Student: How does a binder grip a site where greasy side chains and strand backbone lie among charged residues? The target is a DNA-directed RNA polymerase subunit from Pentapetalae: MEGLKLAAAKLVVYLHPSKAKNVADAIHGEISSLLFKFNETFDGVLLAYDTDFPSNLAKILPGVHPYFGVRLETKLLLFHPKPDMVLEGEVVRLSEQSIHVVILGFSAAAIMAEDIREEFKFKAKPGKEVFRSTIHKKHRIKIGTIIRFVVKSFDEEILHVSGSLLPAHTGCVKWLERHLEEWSQSDSTIKKRRANEQTGEISEPDKAANDGKTFAVNTESHNKKSKRRKSEN

The starting design is an 81-residue minibinder: MDKELESKMKLRASIYESLARIYKNAGDKEGLKILERSFANQLKSLMKEFDSEFIKEIFKSVRKENPDFKEILEYALSLLN

Tutor: It has to cover the grease without stranding polar groups away from water. All structures and outcomes here are computed predictions, plausible but unmeasured. I'll label the target's residues as such; the rest are the binder's.

Student: In helix 2, Gln42 touches target Leu35 and Lys48 forms a salt bridge with target Asp25. Is Q42E+K48Q likely to make the binder stickier?

Tutor: No, likely unchanged. Glu42 keeps the contact and Gln48 hydrogen-bonds to target Asp25, so the salt bridge seems dispensable.

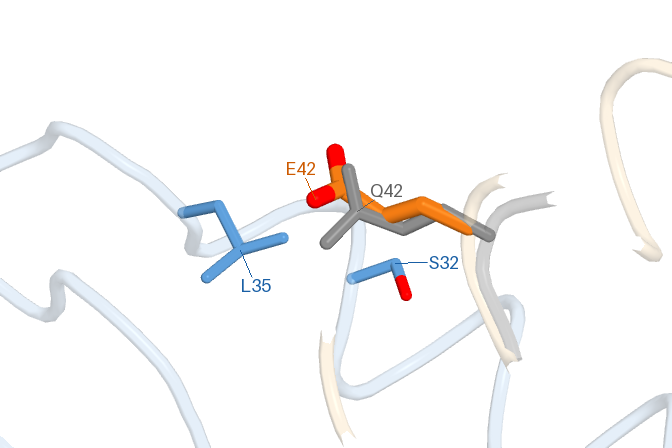
Q42E beside target Ser32 and Leu35, with the old side chain gray, the new one orange and target residues blue. Dashes in these pictures mark polar contacts in a single prediction; the text goes by what most predictions agree on, which may be fewer bonds.

Student: In helix 1, Leu11 grazes target Gly105, while Tyr16 rests on target Phe36 and Ala48 and hydrogen-bonds to target Leu47's backbone. Is L11E+Y16H likely to reinforce the interaction?

Tutor: No, it's likely undermined. Glu11 still grazes, but His16 has no lasting contact. Histidine may be too short, though the new charge could also matter.

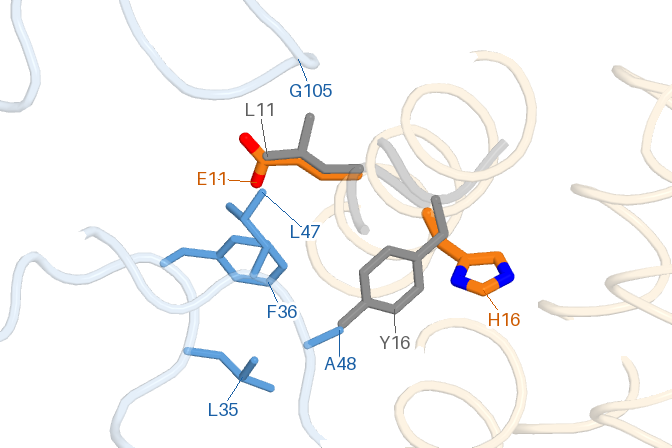
L11E+Y16H near target Phe36, Leu47, Ala48 and Gly105.

Student: Ser38 touches target Ala48 and hydrogen-bonds to target Tyr49's backbone; Gln42 meets target Leu35. Does S38T+Q42L push affinity up or down?

Tutor: Neither direction, the prediction suggests. Thr38 keeps the bond and adds packing against target Leu35 and Tyr49, while Leu42 disengages. Threonine's hydroxyl probably stands in for serine's.

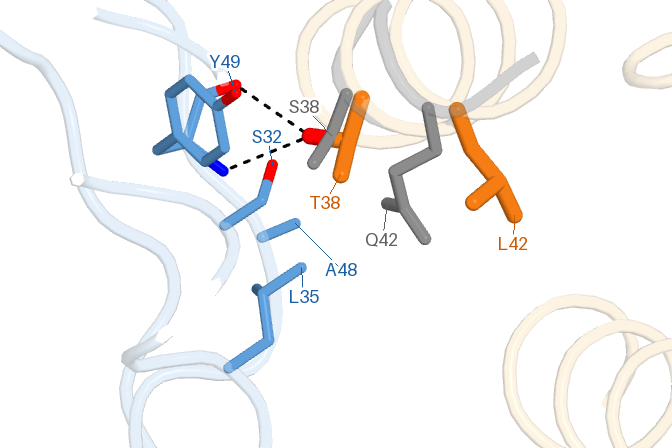
S38T+Q42L near target Leu35, Ala48 and Tyr49.

Student: Leu19 nestles among target Leu4, Leu47 and Leu104; Lys48 pairs with target Asp25. Does L19S+K48G strengthen, weaken or preserve binding?

Tutor: Preserves it, by this prediction. Ser19 hardly reaches, Gly48 loses contact and Tyr16's backbone bond goes. New packing may compensate: Ile22 against target Met1, and Tyr23 against target Leu4 and Leu47.

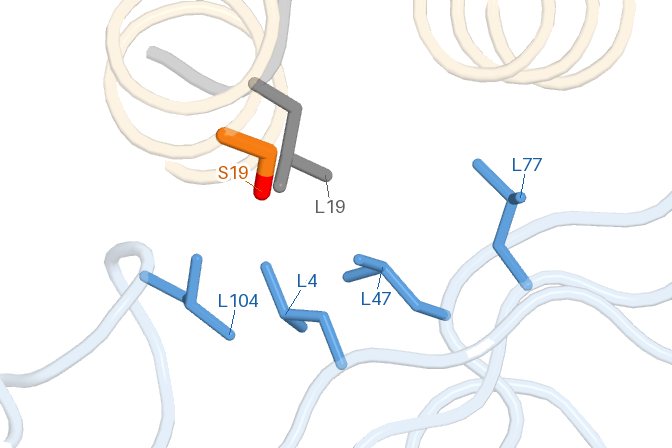
L19S among target Leu4, Leu47, Leu77 and Leu104.

Student: Ser38 bonds to target Tyr49's backbone, and Lys48 pairs with target Asp25. Is S38N+K48L likely to make the binder stickier?

Tutor: No, likely far less sticky. Asn38 touches target Ala48 and Tyr49 without the bond, Leu48 only skims its partner, and Gln42 leaves target Leu35. Since other Lys48 swaps are tolerated, I suspect the missing hydroxyl.

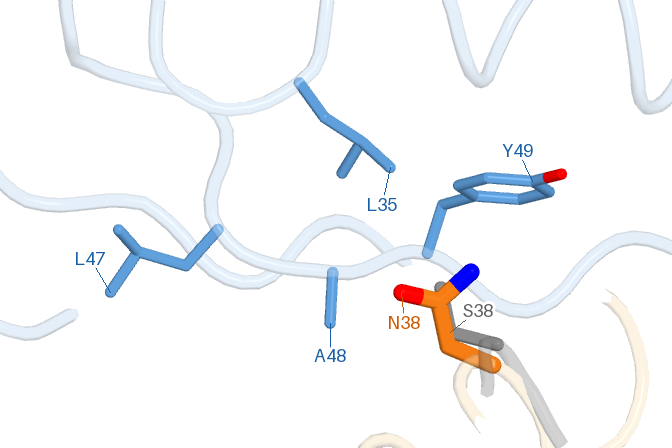
S38N beside target Ala48 and Tyr49.

Student: Leu11 brushes target Gly105, and Lys48 attracts target Asp25. Is L11V+K48E likely to reinforce the interaction?

Tutor: No, it's likely left as is. Val11 loses touch, and Glu48 puts a negative charge near target Asp25. Water may screen that repulsion.

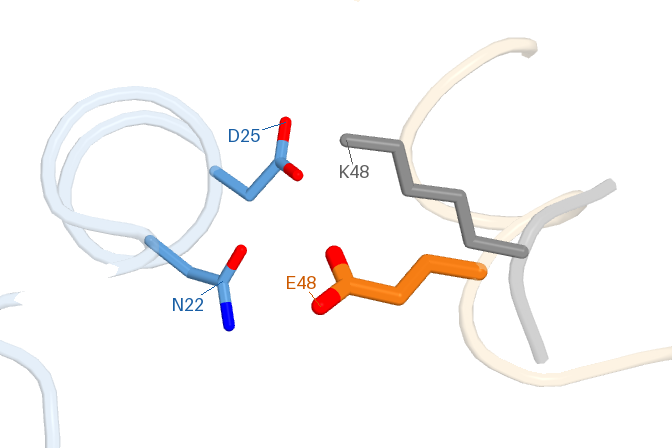
K48E near target Asn22 and Asp25.

Student: Leu19 sits in the target's leucine cluster, and Asp28, in a loop, skims target Leu6. Does L19A+D28E push affinity up or down?

Tutor: Neither, as modelled. Ala19 just reaches target Leu104, Glu28 still skims, and Tyr16 gains packing on target Leu47, perhaps offsetting the lost bulk.

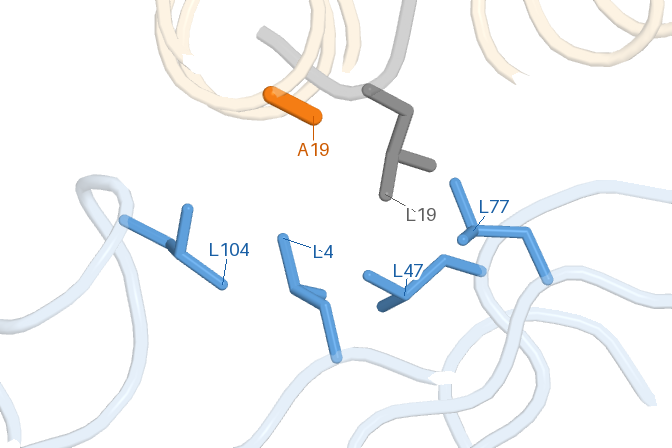
L19A facing target Leu4, Leu47, Leu77 and Leu104.

Student: In helix 2, Asn41 touches target His28 and Gln42 touches target Leu35. What's your estimate for N41T+Q42F?

Tutor: It strengthens predicted binding, so this mutant becomes the working design. Thr41 stays against target His28, while Phe42 has no steady partner. The contacts don't explain the gain, and neither swap can take sole credit.

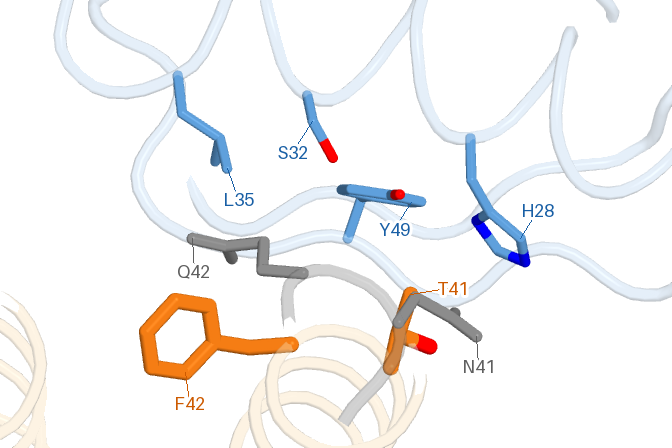
N41T+Q42F near target His28, Ser32, Leu35 and Tyr49.

Student: Glu6 in helix 1 and Leu43 in helix 2 make no lasting target contact. Is E6A+L43V likely to make the binder stickier?

Tutor: Yes, likely stickier, and both swaps join the working design. Neither new residue engages the target, but Tyr16 gains packing on target Leu47. Perhaps the helices settle differently.

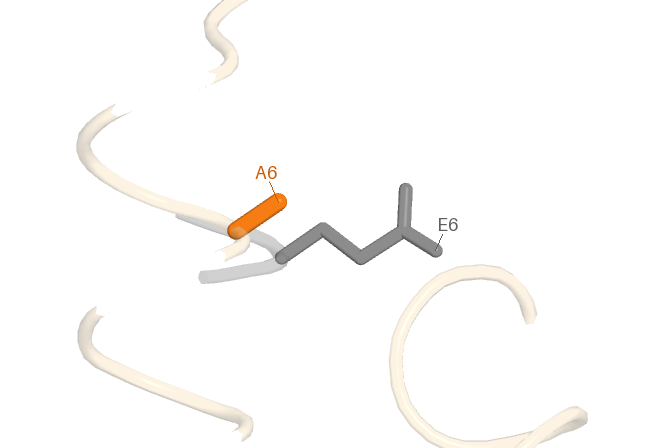
E6A, with no target residue close enough to draw.

Student: In helix 1, Arg12 lies against target Phe36, and Ile22 against target Met1 and Leu4. Is R12E+I22Y likely to reinforce the interaction?

Tutor: No, it's likely undermined severely. Both positions keep their partners, and Tyr22 adds a hydrogen bond to target Met1's backbone. However, Tyr16 loses its bond and packing with target Leu47, which may outweigh that addition.

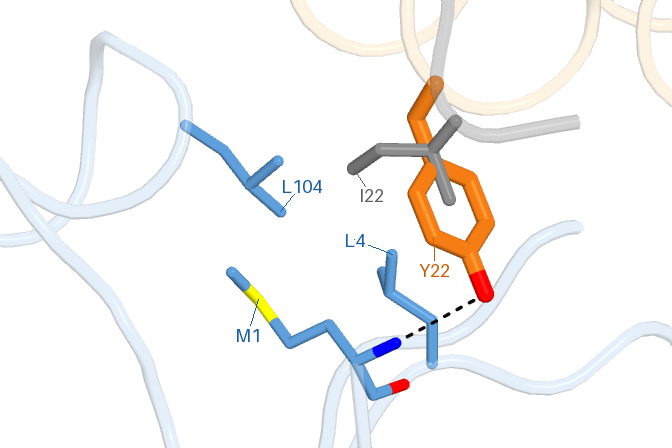
I22Y beside target Met1, Leu4 and Leu104.

Student: Lys8 and Ser45, on different helices, have no steady target partners. Does K8L+S45L push affinity up or down?

Tutor: Down, by prediction. Leu45 now meets target His28, while Leu8 stays unengaged. The contacts don't explain the loss, though exposed leucines can be costly.

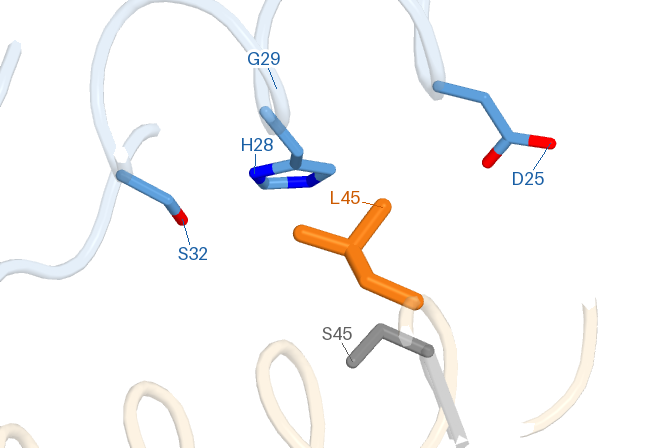
S45L near target Asp25, His28 and Ser32.

Student: Arg12 leans on target Phe36, and Arg37 in helix 2 forms a salt bridge with target Asp50. Does R12Y+R37L strengthen, weaken or preserve binding?

Tutor: Weakens it greatly, by this computed estimate. Both replacements keep their packing, but the salt bridge disappears and Tyr16 lets go of target Leu47. Either loss could be responsible.

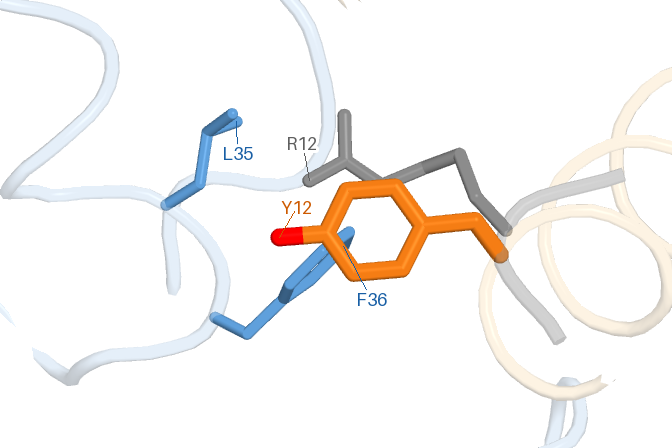
R12Y beside target Leu35 and Phe36.

Student: Arg12 touches target Phe36, and Lys48 now simply rests against target Asp25. Is R12A+K48Q likely to make the binder stickier?

Tutor: No, likely less sticky. Ala12 keeps its contact and Gln48 scarcely does. The binder shifts: Ser14 and Ser18 bond to target Gly105's backbone, while Leu19, Ile22 and Glu30 lose contacts with target leucines. With K48Q tolerated earlier, I infer that arginine helps seat helix 1.

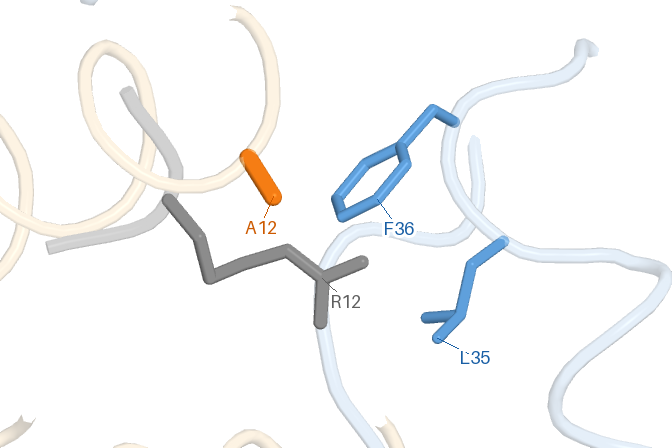
R12A beside target Leu35 and Phe36.

Student: Leu19 contacts target Leu4, Leu47 and Leu104, and Asp28 brushes target Leu6. Is L19A+D28N likely to reinforce the interaction?

Tutor: No, it's likely undermined. Ala19 only grazes target Leu104, Asn28 still brushes, and Tyr23 picks up target Leu4. L19A is tolerated in the earlier mutant, so the difference may lie in Asn28 or in the swaps adopted since.

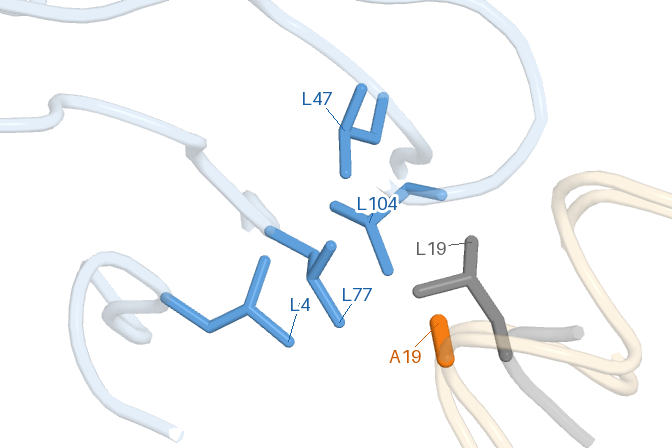
L19A amid target Leu4, Leu47, Leu77 and Leu104.

Student: Ser18 skims target Leu104, and Ile34 in helix 2 fits against target Ala48, Tyr49, Asp50, Lys75 and Leu77. Does S18G+I34E push affinity up or down?

Tutor: Sharply down, as predicted, and there's no reliable bound arrangement to read contacts from. Burying glutamate beside target Asp50 is probably costly, and glycine may also loosen helix 1.

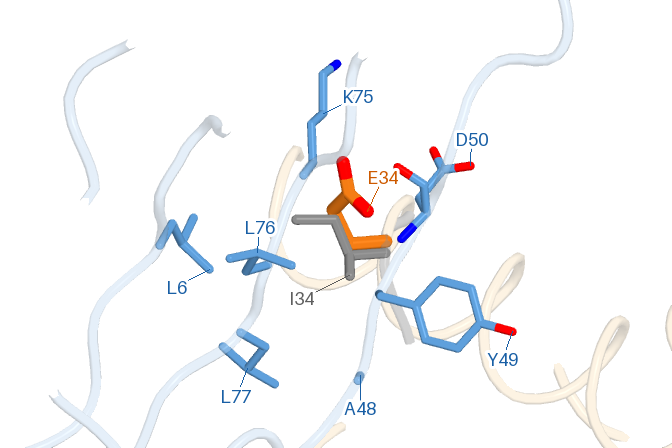
I34E laid onto the working design's pose, near target Ala48, Tyr49, Asp50, Lys75 and Leu77.

Student: Arg12 and Ile15 share target Phe36, and Ile15 also meets target Gly105 and Phe106. What's your estimate for R12D+I15F?

Tutor: It greatly weakens modelled binding. Asp12 disengages, Phe15 contacts target Phe36, Leu47 and Phe106, and Tyr16 loses its hold on target Leu47. The ring may crowd Tyr16, but that hold also fails in mutants carrying Glu12 or Tyr12.

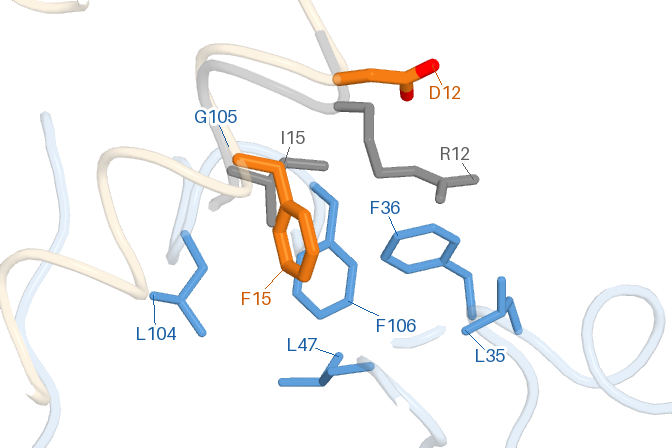
R12D+I15F near target Phe36, Leu47 and Phe106.

Student: Tyr16 bonds to target Leu47's backbone, and Ile34 spans the target strands around Ala48 and Lys75. Is Y16F+I34L likely to make the binder stickier?

Tutor: No, likely less sticky. Lacking the hydroxyl, Phe16 only brushes target Leu47 and Ala48. Leu34 trades target Asp50 and Leu77 for target Leu76. Both the lost bond and the altered branching could contribute.

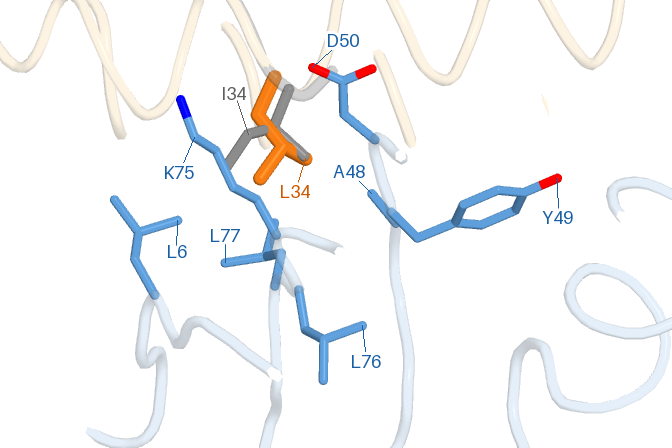
I34L beside target Ala48, Asp50, Lys75, Leu76 and Leu77.

Student: Which design comes out best overall?

Tutor: The predictions favor the working design carrying E6A+N41T+Q42F+L43V: MDKELASKMKLRASIYESLARIYKNAGDKEGLKILERSFATFVKSLMKEFDSEFIKEIFKSVRKENPDFKEILEYALSLLN

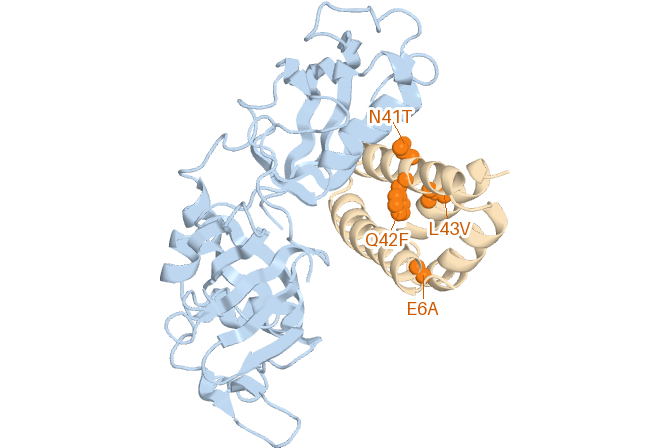
The final complex, with the target pale blue, the binder pale orange and the side chains of E6A+N41T+Q42F+L43V as orange spheres.

Student: So what does this target want from a binder?

Tutor: The predictions favor hydrophobic packing flanked by hydroxyls that reach strand backbone. Ile34 covers the target strands, Ile15 meets target Phe36 and Phe106, and Leu19, Ile22 and Tyr23 cover the target's leucines, though Leu19 can sometimes shrink. Tyr16 bonds to target Leu47, and serine or threonine at 38 bonds to target Tyr49. They also favor keeping Arg12 against target Phe36 and Arg37 paired with target Asp50, while position 48 is permissive. The predicted gains come with Thr41 plus Phe42 and Ala6 plus Val43, which add no direct contacts of their own.

They disfavor acid at 34, replacing Arg12, and removing the hydroxyl at 16 or 38. Because the swaps come in pairs, each of those attributions remains an inference.